# Fitting an antibody to a helical face of an A/B barrel protein

A surface that mixes charged and greasy side chains is awkward to bind: covering the hydrophobic groups also strips water from the charges beside them, and that cost has to be repaid. This was the problem posed by a largely helical site on a stress-response A/B barrel domain-containing protein from leotiomyceta. Every structure and binding effect described here was predicted by computer, not measured.

Target sequence: MFKVSDAEDRRKILDQYKTLKQNAVKDGKPYIVTCEVGETGQDPRSKGWNIVAKTTFASKADMDYYDNECEAHKGLKVFAKPLVEDVTTVWFESIFSE

Starting antibody Fv: VH: QVQLQESGPGLVKPSETLSLTCTVSGFSLKNTLIHWVRQAPGKGLEWLGVIDVDGDDLYNTPFTSRLTISVDTSKNQFSLKLSSVTAADTAVYYCARNRDLYFDHWGQGTLVTVSS VL: EIVLTQSPDFQSVTPKEKVTITCRASQSISRYLHWYQQKPDQSPKLLIKHGSTLASGIPSRFSGSGSGTDFTLTINSLEAEDAATYYCQQSLMQSYTFGQGTKLEIK

Here is the predicted structure of the unmutated complex.
């Protein structure tokens, strides 16, 4: 989740996500299962968190690759860094097998 | 005032490692990127790579096997190492601050000559 | 990789004239293009950011236009101090690239 107060900066970050799934490769092959990104709805419970990105992987090893080695993800991180006020990251396994 | 200053040896022998330091002052490193750019004599600008204060780095494709960029936040220093240099690596090397996707401040540059 | 091709490579110009420099991207980069001026033996200096926004402290005779693949830097009344090399730079892709440069000289 991101805190980005400037609306133009939010749009820049969202634009970077549009090609992430197709550009992110492991051993030359796409590996991200799903990528869902959007601005949060207007709601005081959001507490200023106004962009949410959810990426899904087939394994924790693929997630660790995404976090530490993937050049497409590194490029998104260095692009977003000067534009964000704050970032929070969590990971989880769904309690549902699908 | 914002300052970036490159330093390192002006002469490096072929096949050795070029090592440079960019010392920065006058601004917070939070949400700041430092890029390295070089310019061969009489030639254009060539982007080498970037690092943030958390150590997230990205390199220009031709340099991925030879280039390492690092940061020491306790010293406000950014470092560049380029291994296996040849005469083609002779250039002025710049560090530059990135805010909002452009380079708003540049160091003065340091010339590195690769010669026997 | 996004290639930026500038035109012309070199131009000799008379003071007070209008000068136009172009930068063409090999694929759309939206407005993520910036212009720099570099005088001999100096570091580059930012002129135009995000296609058309004038950087702080830059004279109003400089302007930028374009988006997508075709971008233009314009100097509306050239002054002698504008003799320099001009570079475009893209920041859409993860790897940044520069144009090859356009050198302006004064007649």
């Amino acid at each position: 989740m991101f805190k980005v107060s400037d609306a133009e900066d939010r749009r820049k970050i969202l634009d970077q996500y549009k090609t992430l799934k197709q550009n992110a490769v492991k051993d030359g092959k796409p590996y991200i299962v799903t990528c869902e990104v959007g601005e949060t709805g207007q709601d005081p419970r959001s507490k200023g968190w106004n962009i949410v990105a959810k990426t899904t992987f087939a394994s924790k090893a693929d997630m660790d690759y995404y976090d530490n080695e993937c050049e497409a993800h590194k490029g998104l991180k260095v692009f977003a860094k000067p534009l964000v006020e704050d970032v929070t990251t969590v990971w989880f396994e769904s309690i549902f097998s699908e | 005032q914002v300052q970036l200053q490159e330093s390192g040896p002006g002469l490096v022998k072929p096949s050795e490692t070029l090592s440079l330091t960019c010392t920065v002052s006058g601004f917070s490193l939070k949400n700041t990127l430092i890029h390295w750019v070089r310019q061969a004599p009489g030639k254009g600008l060539e982007w080498l790579g970037v690092i943030d204060v958390d150590g997230d780095d990205l390199y220009n494709t031709p340099f991925t096997s030879r280039l390492t960029i690092s940061v020491d936040t306790s010293k406000n220093q950014f470092s560049l190492k380029l291994s296996s240099v040849t005469a083609a690596d002779t250039a002025v090397y710049y560090c530059a601050r990135n805010r909002d996707l452009y380079f708003d401040h540049w160091g003065q540059g340091t010339l590195v000559t690769v010669s026997s | 990789e996004i290639v930026l091709t500038q035109s012309p490579d070199f131009q000799s110009v008379t003071p007070k004239e209008k000068v136009t420099i172009t930068c063409r991207a090999s694929q759309s980069i939206s407005r993520y293009l910036h212009w720099y001026q570099q005088k001999p033996d100096q570091s580059p200096k930012l002129l135009i950011k995000h296609g058309s926004t004038l950087a702080s402290g830059i004279p109003s005779r400089f302007s930028g236009s374009g988006s997508g693949t075709d971008f233009t830097l314009t100097i509306n009344s050239l002054e002698a101090e504008d003799a320099a090399t001009y570079y475009c730079q893209q920041s859409l892709m993860q790897s940044y690239t520069f144009g090859q440069g356009t050198k302006l000289e004064i007649k």

Heavy- and light-chain residues carry the prefixes H: and L:, and target residues carry none. Numbering runs sequentially along each chain and follows no antibody scheme. Each step was made from, and compared with, the working design, meaning the best so far.

## The polar contacts and their neighbours

Step 1 combined H:Asp57Ile with L:Tyr32Gly. The aspartate, in CDR-H2, had formed a salt bridge with Lys74, and the tyrosine, in CDR-L1, had rested against Lys12. The variant was predicted to bind worse and was dropped. It had no reliable pose, so the lost charge pair and the missing ring both remained possible causes.

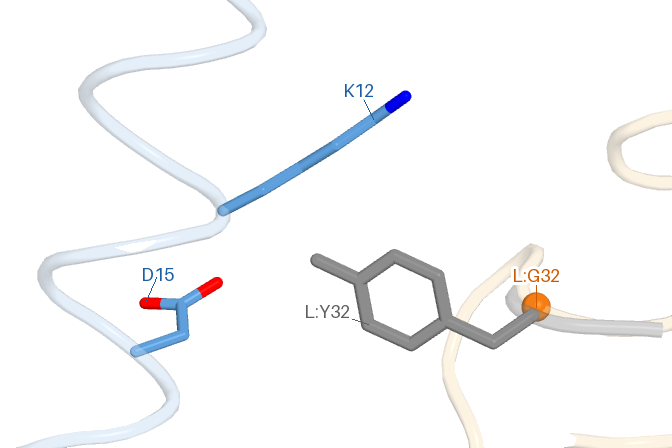
L:Tyr32Gly near Lys12 and Asp15, with the variant laid onto the earlier pose (old side chain gray, new one orange, target residues blue). Throughout, dashed lines are the polar contacts of just the one model drawn; only those that persist from model to model count as bonds in the text.

Step 2 introduced two tryptophans, H:Leu33Trp and L:Arg31Trp. The CDR-H1 leucine had touched Val78, Lys81 and Pro82, while the CDR-L1 arginine had paired with Glu8, close to the like charges of Arg11 and Lys12. Predicted binding was worse. The complex could not be placed with confidence, though crowding by an indole or loss of the salt bridge may have contributed.

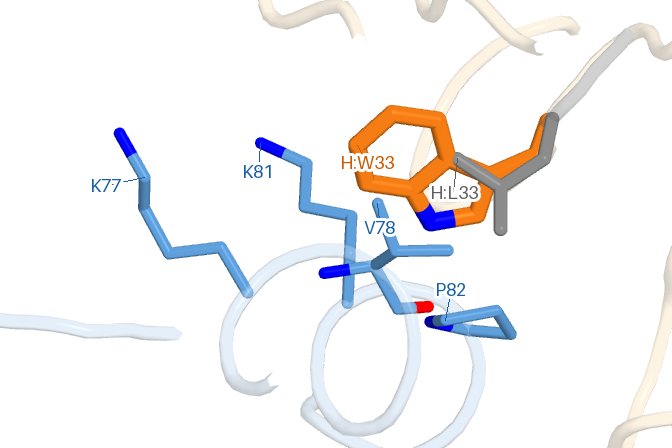
H:Leu33Trp with Lys77, Val78, Lys81 and Pro82.

In step 3, H:Asp54Lys reversed a CDR-H2 charge that had paired with Lys81, and L:Gln94Asn shortened a CDR-L3 residue that had touched Gly75 and hydrogen-bonded to the Ala72 backbone. This pair was also predicted to bind worse. Its geometry was uncertain, but a lysine facing Lys81 would be expected to repel it, and the shorter amide might have fallen short of its partner.

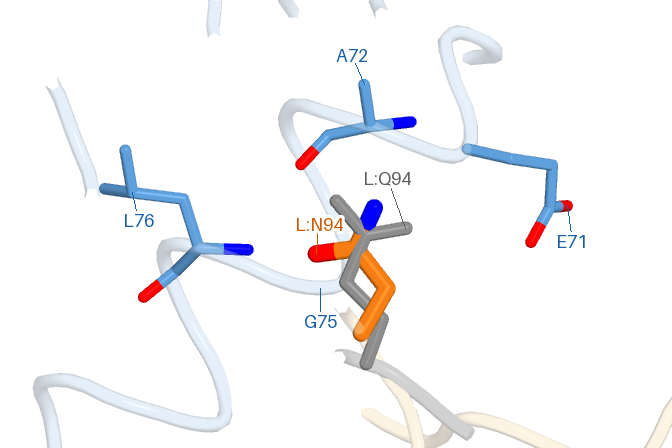
L:Gln94Asn beside Glu71, Ala72, Gly75 and Leu76.

Step 4 made the single replacement L:Tyr32Gln, exchanging the ring against Lys12 for a flexible amide. The prediction was worse binding, so the starting sequence remained the working design. No trustworthy pose emerged, but the result suggested that polarity could not substitute for a flat ring lying along the lysine's hydrocarbon stem.

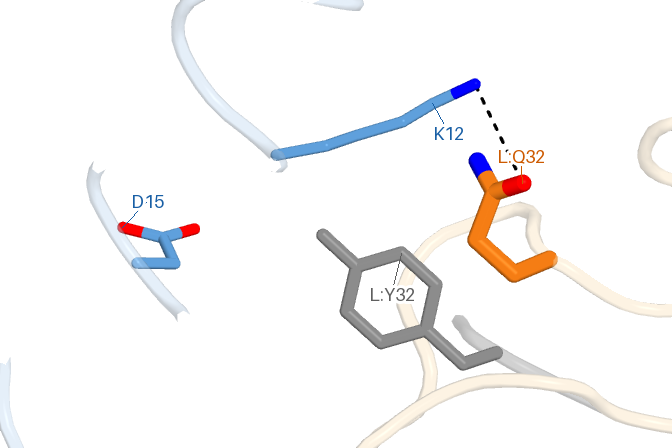
L:Tyr32Gln near Lys12 and Asp15.

## The CDR3 loops and the surface around Phe79

Step 5 tried L:Tyr96Trp in CDR-L3, where the tyrosine had made no consistent contact with the target. The variant was predicted to bind better and became the working design. The tryptophan lay against Phe79, probably because its larger ring system spanned a gap that tyrosine could not.

Other contacts shifted too. L:Tyr32 and L:Leu92 settled against Asp15, the tyrosine adding a hydrogen bond. Meanwhile H:Asn31 lost its hydrogen bond to the Val84 backbone, H:Asp56 its salt bridge with Lys77, and H:Leu101 its contact with Phe79.

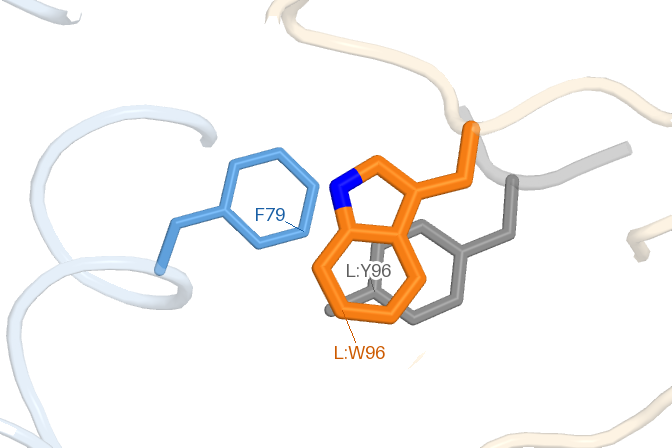
L:Tyr96Trp with Phe79.

Step 6 paired H:Asn31Asp in CDR-H1 with H:Asn98Tyr in CDR-H3. The first asparagine had only brushed Lys81, Pro82 and Val84, and the second had grazed Pro82. Binding was predicted to be far worse. Those faint contacts did not explain the size of the loss, and there was no dependable new pose to consult.

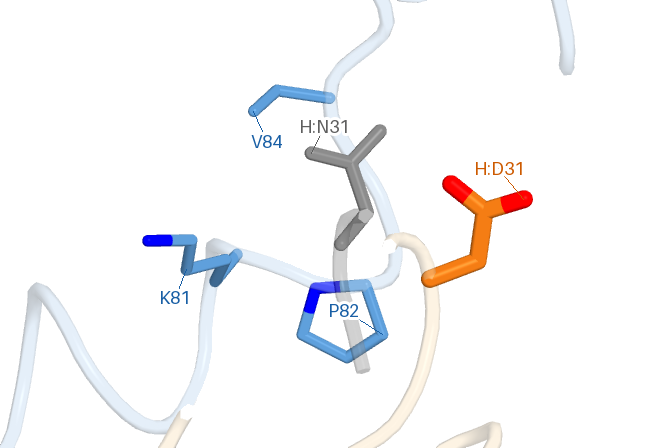
H:Asn31Asp near Lys81, Pro82 and Val84.

Step 7 combined H:Asn31Lys, at the same lightly engaged position, with H:Leu101Phe in CDR-H3, where the leucine had leaned on Lys12. Together they were predicted to bind better, and both were kept. The lysine met Pro82, while the phenylalanine retained Lys12 and reached Gln16, Phe79 and Leu83. A ring filling the space between the two helical stretches was a plausible reason, although neither replacement was tested alone.

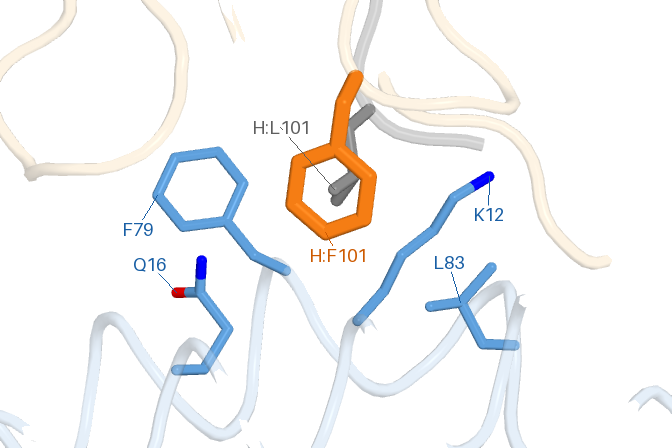
H:Leu101Phe among Lys12, Gln16, Phe79 and Leu83.

Step 8 made H:Val50Met and L:Leu92Ile. The CDR-H2 valine had contacted Phe79, and the CDR-L3 leucine had hydrogen-bonded through its backbone to Gln16. The result was far worse predicted binding, with no well-defined pose. Both replacements preserved hydrophobicity, so shape may have mattered: methionine is longer than valine, and isoleucine branches right beside the backbone.

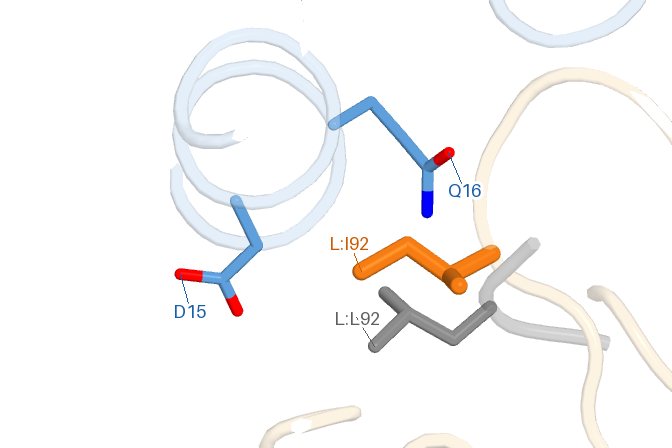
L:Leu92Ile beside Asp15 and Gln16.

In step 9, H:Phe101Arg alone replaced the ring that had touched Lys12, Gln16, Phe79 and Leu83. This variant was predicted to bind far worse. Arginine hydrogen-bonded to Gln16 and the Lys12 backbone, and H:His35 picked up Phe79, but the ring's packing was gone. The new bonds apparently could not repay that loss and the cost of placing a charge among nonpolar groups.

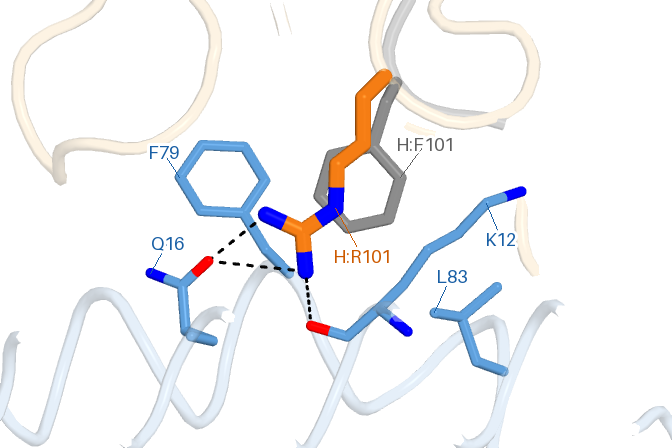
H:Phe101Arg with Lys12, Gln16, Phe79 and Leu83.

## The CDR-H2 and CDR-L1 flanks

Step 10 joined H:Asp52Ser to L:Tyr32Arg. The CDR-H2 aspartate had lain against Lys81 in a salt bridge, and the tyrosine had covered Lys12 and Asp15, hydrogen-bonding to the latter. Predicted binding became far worse. Serine only skimmed Val78 and Pro82, and arginine hardly reached Asp15 and Gln16.

H:Lys31 traded Pro82 for Leu83 and a salt bridge with Asp9, and H:His35 met Phe79, while H:Leu33 lost Pro82 and H:Val50 lost Phe79. This rearrangement seemingly failed to offset the weakening of both flanks.

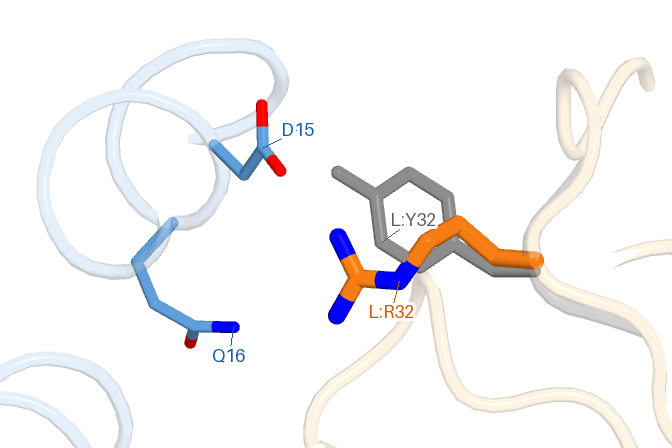
L:Tyr32Arg near Asp15 and Gln16, with the old binder laid onto the new pose.

Step 11 brought H:Leu58Val in CDR-H2 and L:Ser30Leu in CDR-L1. The leucine had touched Lys74, Gly75 and Phe79, whereas the serine had no lasting target contact. The variant was predicted to bind better, and both replacements entered the working design. Valine sat against Val78, the new leucine reached Asp15, and the framework residue H:Trp47 gained contact with Phe79. A closer fit on one flank, added surface on the other, or both could have been responsible.

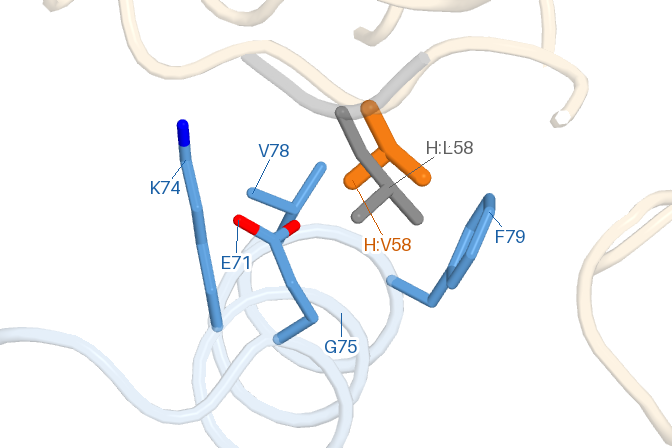
H:Leu58Val with Glu71, Lys74, Gly75, Val78 and Phe79.

Step 12 tested H:Asp52Ile by itself, removing a carboxylate paired with Lys81. It was predicted to bind worse. Isoleucine contacted Val78, Lys81 and Pro82, but H:Asp54 and H:Asp56 also lost their salt bridges to Lys81. Hydrogen bonds appeared between the H:Asp54 backbone and Lys81 and between H:Lys31 and the Val84 backbone, and H:His35 replaced H:Trp47 against Phe79. The three aspartates likely worked as a cluster that was worth more than the extra packing, a reading also consistent with the serine variant.

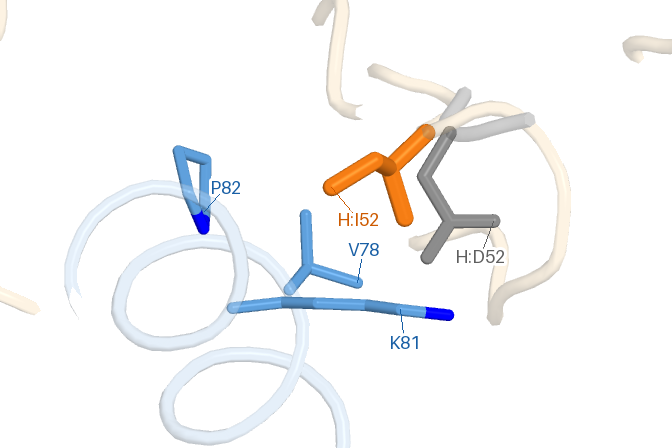
H:Asp52Ile beside Val78, Lys81 and Pro82.

Step 13 combined L:Tyr32Asn, at the ring covering Lys12 and Asp15, with L:His50Leu in CDR-L2, where histidine had just grazed Lys12. Worse binding was predicted. Leucine made contact with Glu8 and Lys12, but asparagine scarcely met Asp15 and Gln16, and the backbone hydrogen bond to Gln16 passed from L:Leu92 to L:Ser91. The added packing probably did not compensate for the missing tyrosine.

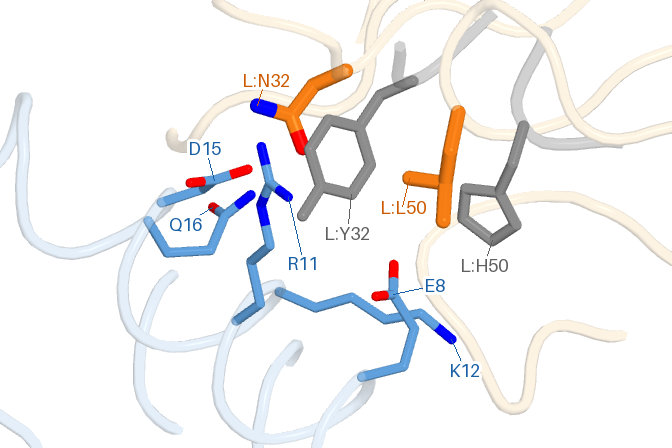
L:Tyr32Asn and L:His50Leu with Glu8, Arg11, Lys12, Asp15 and Gln16.

Step 14 changed adjacent residues with L:Arg31His and L:Tyr32Lys. By then the arginine had no persistent target partner, while the tyrosine still held Lys12 and Asp15. The pair was predicted to bind far worse and gave no credible pose. Lysine might in principle have paired with Asp15, but it lacked the ring and may have been repelled by Lys12. The histidine's share could not be separated.

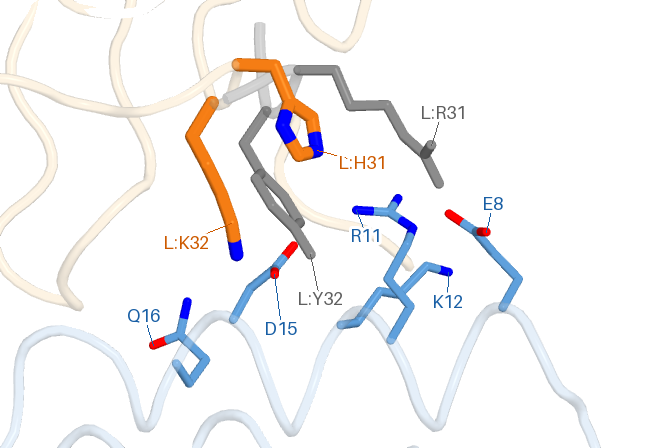
L:Tyr32Lys and L:Arg31His near Glu8, Arg11, Lys12, Asp15 and Gln16.

## CDR-H3 beside Lys12

Step 15 made H:Asp100Glu and H:Phe101Glu. The aspartate had formed a salt bridge with Lys12 near the like-charged Asp9, and the phenylalanine had spanned Lys12, Gln16, Phe79 and Leu83. Predicted binding was far worse. H:Glu100 only brushed Lys12, and H:Glu101 kept that residue as its sole packing partner. H:Lys31 bonded to the Val84 backbone and L:Gln94 regained Ala72 and Gly75, but the lost salt bridge and aromatic packing presumably outweighed these gains.

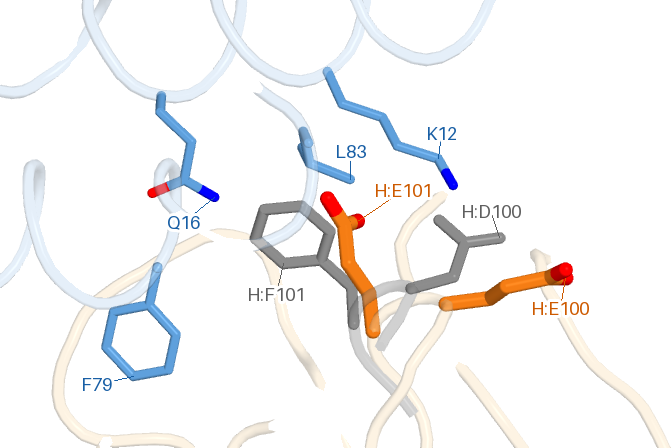
H:Phe101Glu and H:Asp100Glu with Lys12, Gln16, Phe79 and Leu83.

## The whole interface

The best design was the one from step 11, carrying H:Asn31Lys, H:Leu58Val, H:Leu101Phe, L:Ser30Leu and L:Tyr96Trp. It was predicted to bind far better than the start, with moderate confidence in the modelled interface.

Final sequence: VH: QVQLQESGPGLVKPSETLSLTCTVSGFSLKKTLIHWVRQAPGKGLEWLGVIDVDGDDVYNTPFTSRLTISVDTSKNQFSLKLSSVTAADTAVYYCARNRDFYFDHWGQGTLVTVSS VL: EIVLTQSPDFQSVTPKEKVTITCRASQSILRYLHWYQQKPDQSPKLLIKHGSTLASGIPSRFSGSGSGTDFTLTINSLEAEDAATYYCQQSLMQSWTFGQGTKLEIK

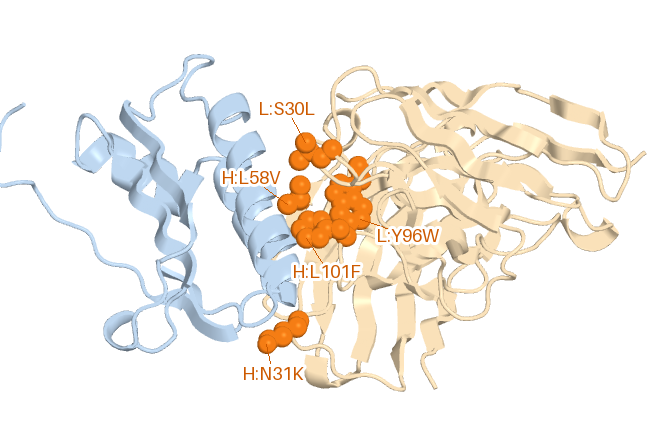
The final complex, with the target pale blue, the binder pale orange and side chains that differ from the start as orange spheres.

The predictions favored a hydrophobic centre around Val78 and Phe79, with large aromatics at L:Trp96 and H:Phe101 supported by H:Leu33, H:Trp47, H:Val50 and H:Val58. Around it they favored acids facing the target's lysines: H:Asp52, H:Asp54 and H:Asp56 for Lys81, H:Asp57 for Lys74, and H:Asp100 for Lys12. On the light-chain flank, L:Tyr32 supplied a ring and a hydrogen bond at Lys12 and Asp15, L:Leu30 added packing, and the L:Leu92 backbone held Gln16.

The predictions argued against putting a charge in place of H:Phe101, breaking up the aspartate cluster, or replacing L:Tyr32, although only glutamine was tried there in isolation. They favored extra hydrophobic surface where it reached a nonpolar partner, but not at the expense of the acids around Lys81.